Q: The target is a NIPSNAP family containing protein from Halopseudomonas: MITCHVKYVIDPYQLAAFERYSRQWIGIVGRMGGVHHGYFLPSEGANNVAYCLFSFPSLADYERYRQQAAEDAECVRLVEEATALKFIVSYERSFVRPVLESL

The starting nanobody, numbered sequentially along its chain, is: QVQLQESGGGSVQAGGSLRLSCVASGSDLSLYNVDWYRQAPGKQRELVAGISSRGRTNYGDFVKGRFTISRDNAKNTVYLQMDSLKPEDTAVYYCAATLPGFGFGNFRYWGHGTQVTVSS

Computed backbone of the complex, before any changes:
């Protein structure tokens, strides 16, 4: 099991757009063989930082998911919308070993 | 998803000019960074020119001012003007469109290519 951790720097004036984008990806990851652990939007603290976590059985499964996403009309439309509206300023992606049973 | 079709290739004498076109369908190409690549037989594919969604251009070192990349967003098209062509420019020319993946790495889509042949 491998978990993708993404830190987003977002436009704080476009949080609603980022939230709508996020909800779509939870469903997409699930139908593409992953487990989504959620998006975490600003509440108290920095007003422009969000996180997400999702898992696949392996990095090879994650790579297949990336390739599938690039050919998926819903995924491409969401990425095109994010590109047009510029609500994601930057991101940092890392892969981590999950310890989820202690939750 | 974006689909790309190149055109404008053909045969030309050394010193001549060609204009390649990369026409997109299925998506708004203005959102994409677009690059031209070329590949001669037995060689690796190499970057010729790129134009960002914001209009910033870059060129491979071998271009040396002979080629100009441009975009016409109203026609959903990117052009490569190739002047002062040399036999070494003979290759299949491909356009590629790139969209940020926002946590995936970039999404990249390739055209089918157009042949350019430059004879001595």

A: All structures and binding effects here are computed predictions, not experimental findings.

Q: Would a binder mutant with arginine 54 to asparagine, phenylalanines 102 and 104 to aspartate, and phenylalanine 107 to leucine outcompete the starting design?

A: No, it is predicted to lose badly. The original rings, all in the binder's CDR3 loop, cover target residues including Trp25, Val79 and Ile88. The mutant has no reliable pose, but removing so much hydrophobic packing without replacement probably hurts. The start remains the running best.

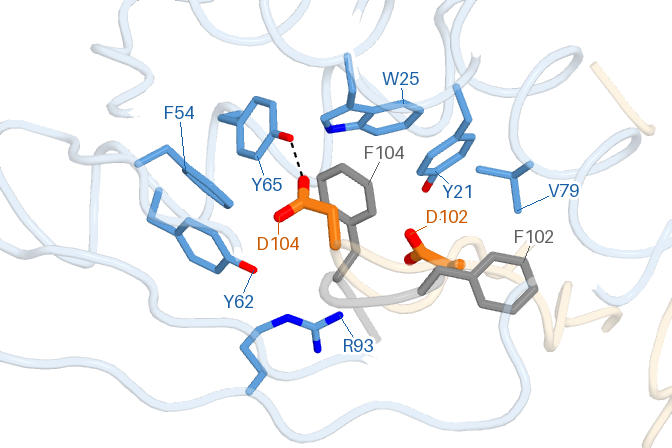
Phenylalanines 102 and 104 to aspartate, with old side chains gray, new ones orange, and target residues including Trp25 and Val79 blue. Throughout, dashed lines are the polar contacts of just the one model drawn; the discussion ignores those that don't recur across predictions.

Q: Is tyrosine 32 to histidine, glycine 105 to glutamine and tyrosine 109 to phenylalanine a neutral combination?

A: No, it is predicted to be detrimental. Binder Tyr32 hydrogen-bonds to target Glu80, and binder Tyr109 to the backbone of target Ala70. The new pose is uncertain, though phenylalanine's missing hydroxyl may contribute.

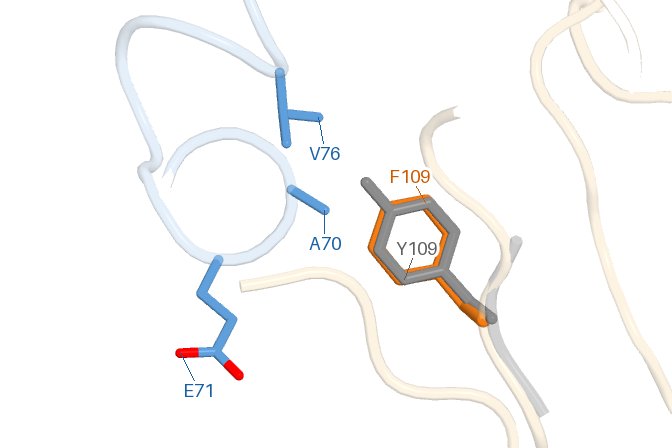
Tyrosine 109 to phenylalanine, with target Ala70, Glu71 and Val76.

Q: Tighter or looser after phenylalanine 102 to proline, phenylalanine 104 to glutamine and arginine 108 to glutamate?

A: Neither, in the prediction. Binder Pro102 and Gln104 still reach target Ile88 and Trp25, respectively. New hydrogen bonds to target Tyr21 and Tyr65 may offset contacts lost.

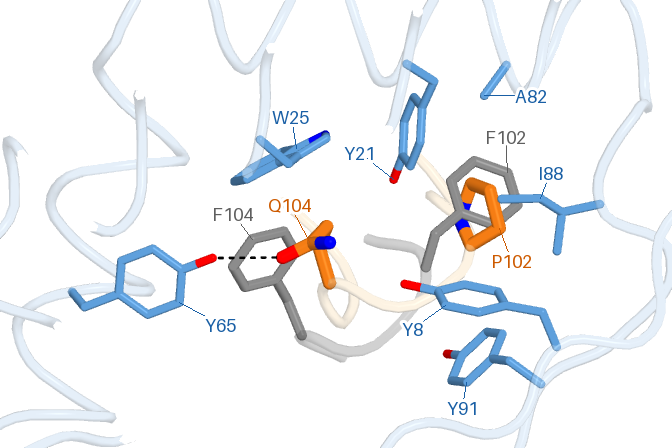
Phenylalanine 102 to proline and phenylalanine 104 to glutamine, with target Tyr21, Trp25 and Tyr65.

Q: What is your verdict on leucine 31 to histidine, phenylalanine 104 to methionine, asparagine 106 to tyrosine and phenylalanine 107 to tryptophan: help or hindrance?

A: Neither, as modelled. Binder Met104 still lies against target Trp25 and Tyr65, and binder Trp107 covers much the same patch as its predecessor, so these hydrophobic substitutes seem adequate.

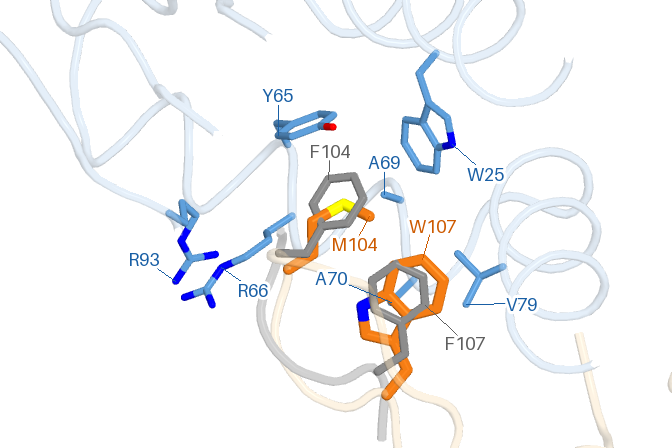
Phenylalanine 104 to methionine and phenylalanine 107 to tryptophan, with target Trp25, Tyr65 and Val79.

Q: Does phenylalanine 107 to alanine improve recognition of the target?

A: No, predicted recognition is about the same. The ring rests on target Ala69, Ala70, Val76 and Val79, whereas alanine only grazes Ala70. Despite those contacts, this ring alone appears dispensable.

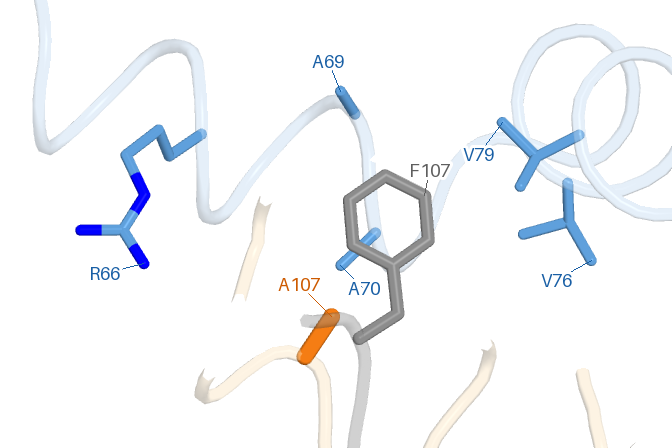
Phenylalanine 107 to alanine, with target Ala69, Ala70, Val76 and Val79.

Q: Would you expect phenylalanine 104 to aspartate to loosen the binder's hold?

A: No, the computed hold is essentially unchanged. Aspartate gives up contact with target Trp25 but hydrogen-bonds to target Tyr65, which may compensate.

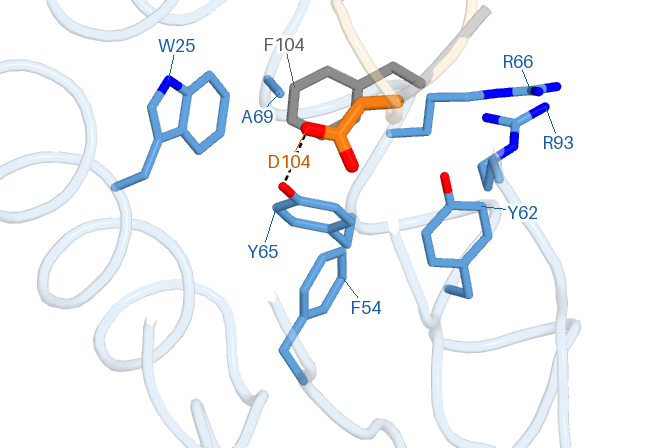
Phenylalanine 104 to aspartate, with target Trp25, Tyr65 and Arg66.

Q: Would phenylalanine 102 to isoleucine, glycine 103 to aspartate and glycine 105 to asparagine outcompete the running best?

A: Plausibly not; they are modelled as evenly matched. Binder Asp103 gains a salt bridge to target Arg93 and hydrogen bonds to target Tyr8 and Tyr21. Binder Ile102 retains only target Ile88, perhaps cancelling the gain.

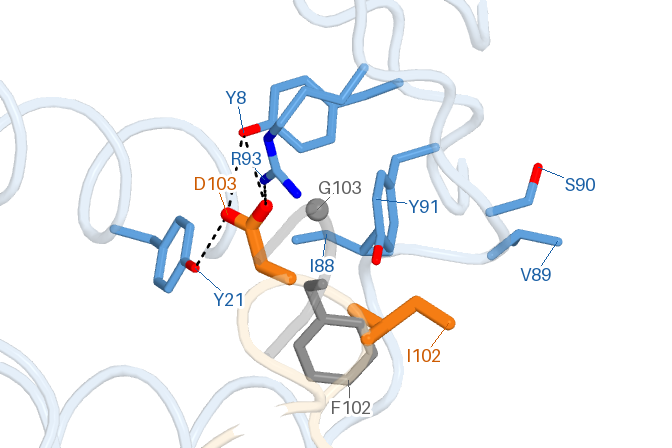
Phenylalanine 102 to isoleucine and glycine 103 to aspartate, with target Tyr8, Tyr21 and Arg93, the old binder overlaid on the new pose.

Q: Is phenylalanine 102 to glutamate, phenylalanine 104 to aspartate and phenylalanine 107 to leucine neutral for binding?

A: No, it is predicted to be very detrimental, with no dependable pose. The rings at binder positions 104 and 107 can each go singly, so the cause may be cumulative loss of packing, or the glutamate itself.

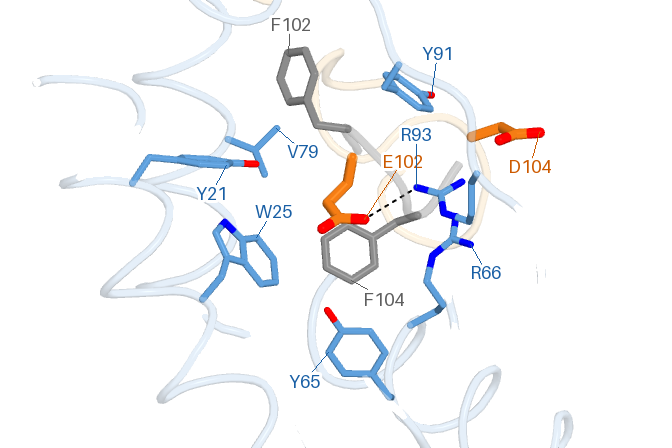
Phenylalanine 102 to glutamate and phenylalanine 104 to aspartate, with target Tyr21, Trp25 and Arg93.

Q: Tighter or looser after leucine 31 to phenylalanine and phenylalanines 102 and 104 to tyrosine?

A: Looser, by prediction. Binder Leu31, in CDR1, sits against target Glu80 and Ala84. Extra bulk there or hydroxyls on the CDR3 rings might fit poorly, but the uncertain pose leaves that open.

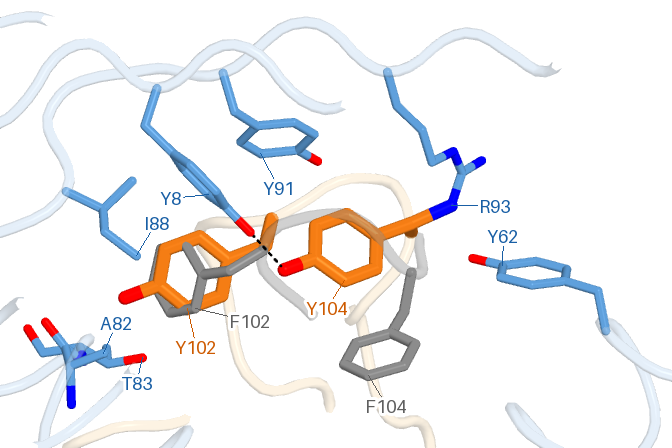
Phenylalanines 102 and 104 to tyrosine, with target Tyr62, Ile88 and Arg93.

Q: Help or hindrance: serine 27 to aspartate, leucine 99 to phenylalanine, and phenylalanines 102 and 104 to isoleucine?

A: A large predicted hindrance. Binder Ser27 hydrogen-bonds to target Glu80, which aspartate could repel, and the other swaps reshape CDR3's packing surface. No trustworthy pose separates these possibilities.

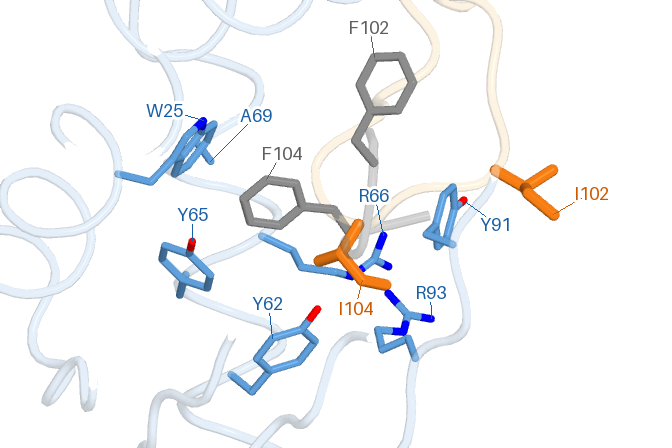
Phenylalanines 102 and 104 to isoleucine, overlaid on the earlier pose, with target Trp25, Tyr65 and Tyr91.

Q: Does recognition improve with arginine 56 to lysine, phenylalanine 102 to glutamate, phenylalanine 104 to aspartate and phenylalanine 107 to leucine?

A: No, predicted recognition worsens greatly, and the pose is unresolved. Binder Arg56 has no stable target contact, and the same CDR3 swaps fare as badly on their own, so they are the likely cause.

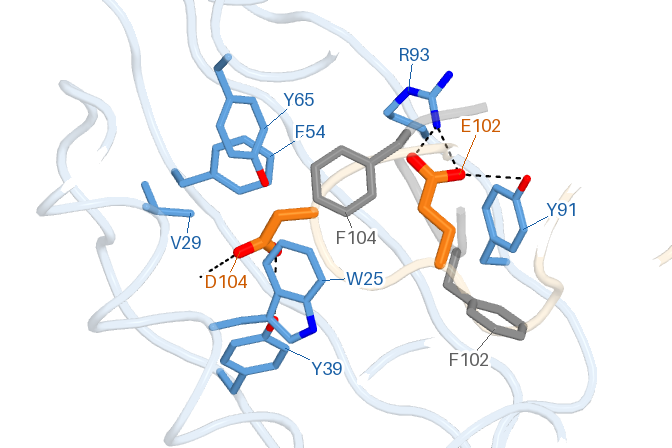
Phenylalanine 102 to glutamate and phenylalanine 104 to aspartate, with target Trp25, Tyr65 and Tyr91.

Q: Would you expect tyrosine 32 to glycine, glycine 103 to alanine and phenylalanine 107 to histidine to loosen the hold?

A: Yes, the modelled hold loosens sharply. The new placement is unclear, but the side chain that bonds from binder position 32 to target Glu80 is gone. Alanine may also disturb the backbone bonds that binder Gly103 makes to target Tyr62 and Arg93.

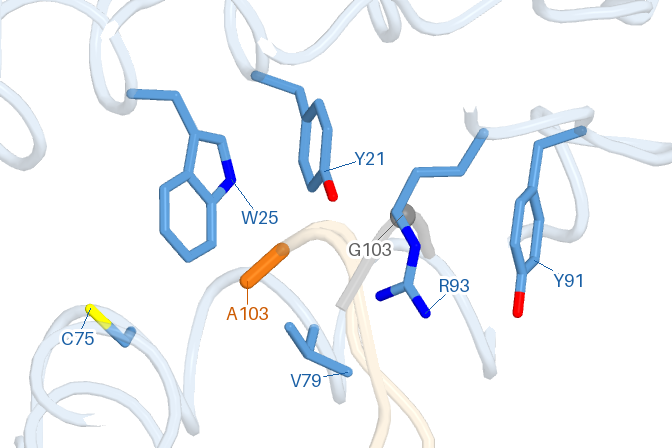
Glycine 103 to alanine, overlaid on the earlier pose, with target Tyr21, Trp25 and Arg93.

Q: Would serine 27 to histidine outcompete the running best?

A: Yes, it is predicted to, and it becomes the running best. Both side chains hydrogen-bond to target Glu80, while binder Gln1 loses its bond to target Glu71. Histidine may suit the acidic partner better, but the contacts don't explain the gain.

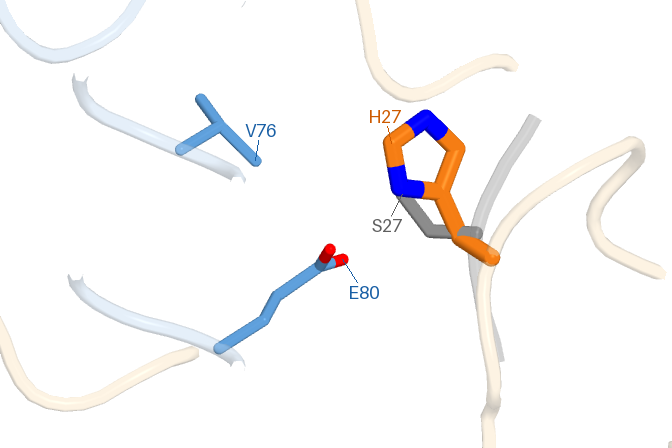
Serine 27 to histidine, with target Val76 and Glu80.

Q: Is proline 100 to aspartate, phenylalanine 104 to proline and asparagine 106 to proline a neutral change?

A: No, it is predicted to be beneficial, and all three swaps carry forward. Binder position 100 trades contact with target Thr83 for a hydrogen bond to target Tyr91, while binder Pro104 keeps the packing against target Trp25 and Tyr65. The new prolines may stiffen the loop, though no swap earns the credit alone.

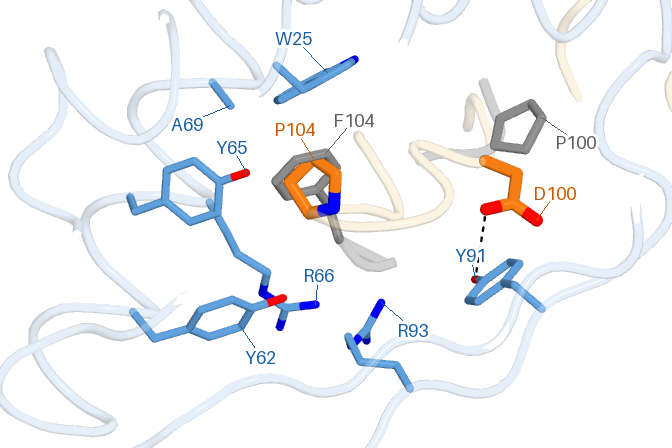
Proline 100 to aspartate and phenylalanine 104 to proline, with target Trp25, Tyr65 and Tyr91.

Q: Tighter or looser after leucine 31 to lysine, phenylalanine 102 to histidine, glycine 103 to leucine and tyrosine 109 to asparagine?

A: Much looser in the prediction, with no settled pose. All four original residues touch the target. Polar replacements may weaken their packing, and leucine may crowd the backbone's approach to target Tyr62 and Arg93.

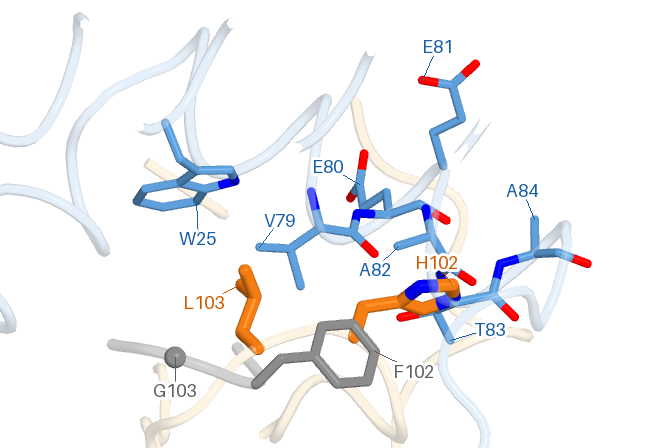
Phenylalanine 102 to histidine and glycine 103 to leucine, overlaid on the earlier pose, with target Trp25, Val79 and Ala82.

Q: What is your verdict on serine 53 to aspartate, glycine 101 to phenylalanine, phenylalanine 102 to aspartate and phenylalanine 107 to isoleucine?

A: A predicted help, giving a new running best. Where glycine hardly reaches the target, binder Phe101 nestles among target Trp25, Ala69, Cys75, Val76 and Val79. Binder Asp102 hydrogen-bonds to target Tyr8 and Tyr21, and binder Ile107 meets target Arg66 and Ala70. The new ring plausibly takes over hydrophobic packing, freeing position 102 for polar bonds.

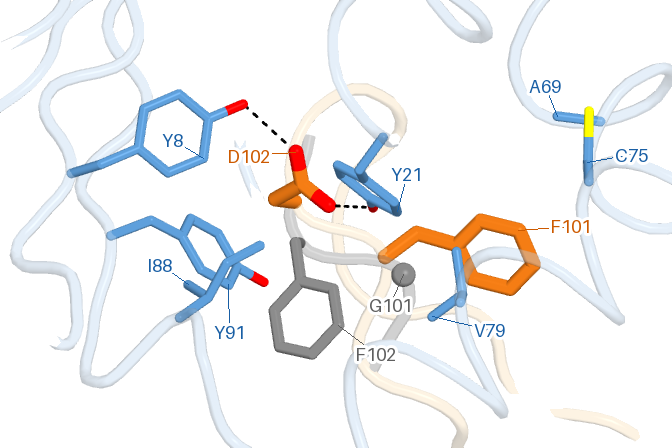
Glycine 101 to phenylalanine and phenylalanine 102 to aspartate, with target Tyr8, Tyr21 and Val79.

Q: Does recognition improve with tyrosine 32 to leucine, glycine 103 to asparagine, glycine 105 to alanine and proline 106 to arginine?

A: No, computed recognition is far worse. Leucine cannot reproduce the hydrogen bond to target Glu80, and the other swaps may distort the turn that meets target Tyr62, Arg66 and Arg93. The pose is too doubtful to tell.

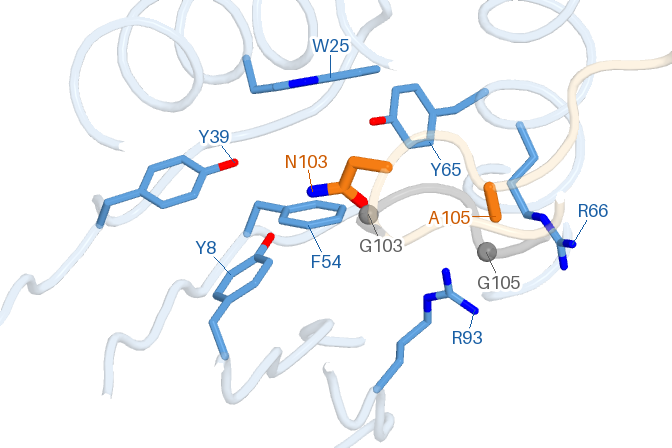
Glycine 103 to asparagine and glycine 105 to alanine, with target Trp25, Arg66 and Arg93.

Q: Would you expect arginine 56 to lysine to loosen the hold?

A: No, the predicted hold is about the same. Neither residue at this CDR2 position steadily engages the target, and the running best keeps arginine.

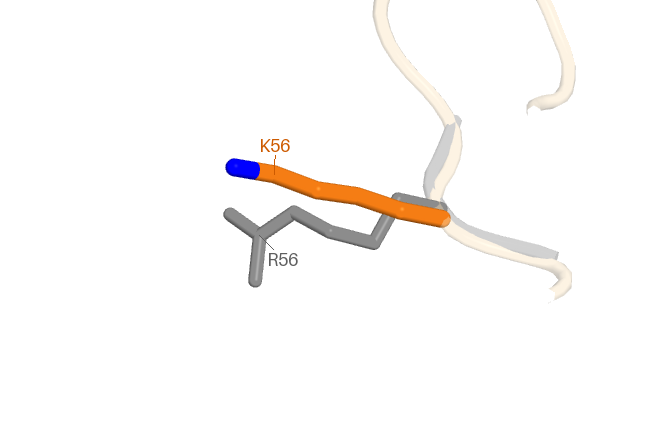
Arginine 56 to lysine, with no target residue near enough to draw.

Q: Would tyrosine 32 to methionine, leucine 99 to phenylalanine and phenylalanine 101 to leucine outcompete the running best?

A: No, it is expected to lose heavily. Binder Phe99 and Leu101 still find hydrophobic partners, but binder positions 27 and 32 lose their hydrogen bonds to target Glu80, and binder Asp28 comes close to that like charge. Binder Tyr109 also loses its bond to target Ala70, suggesting a shifted fit.

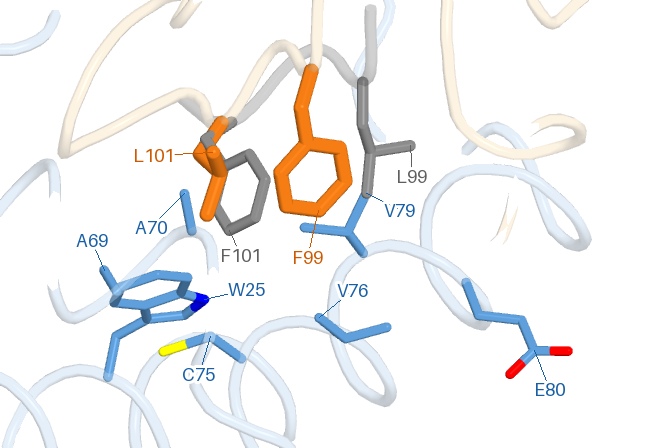
Leucine 99 to phenylalanine and phenylalanine 101 to leucine, with target Trp25, Val79 and Glu80.

Q: Which design is best overall?

A: This one, with a confidently modelled interface and far better predicted binding than the start: QVQLQESGGGSVQAGGSLRLSCVASGHDLSLYNVDWYRQAPGKQRELVAGISDRGRTNYGDFVKGRFTISRDNAKNTVYLQMDSLKPEDTAVYYCAATLDFDGPGPIRYWGHGTQVTVSS

It carries the new residues His27, Asp53, Asp100, Phe101, Asp102, Pro104, Pro106 and Ile107.

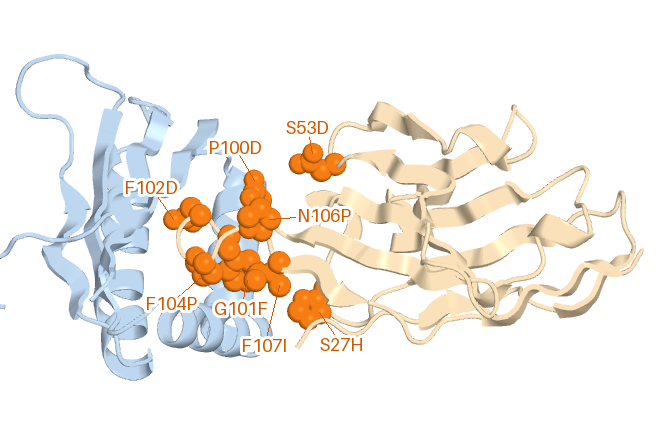
The final complex, target pale blue and binder pale orange, with side chains changed from the start as orange spheres.

Q: What does this target want from a binder?

A: The predictions favor hydrophobic cover for target Trp25, Ala69, Val76 and Val79, supplied by an aromatic ring at binder position 101 with nonpolar Leu99, Pro104 and Ile107 around it. They favor hydrogen-bond donors facing target Glu80, namely binder His27 and Tyr32, with Leu31 packing alongside. Acceptors at binder positions 100 and 102 suit target Tyr91, Tyr8 and Tyr21. Binder Gly103 offers its backbone to target Tyr62 and Arg93, and binder Tyr109 bonds to the backbone of target Ala70.

They disfavor stripping CDR3 of its rings without replacement packing, bringing acidic residues near target Glu80, and replacing binder Tyr32, although those warnings all rest on mutants with several swaps.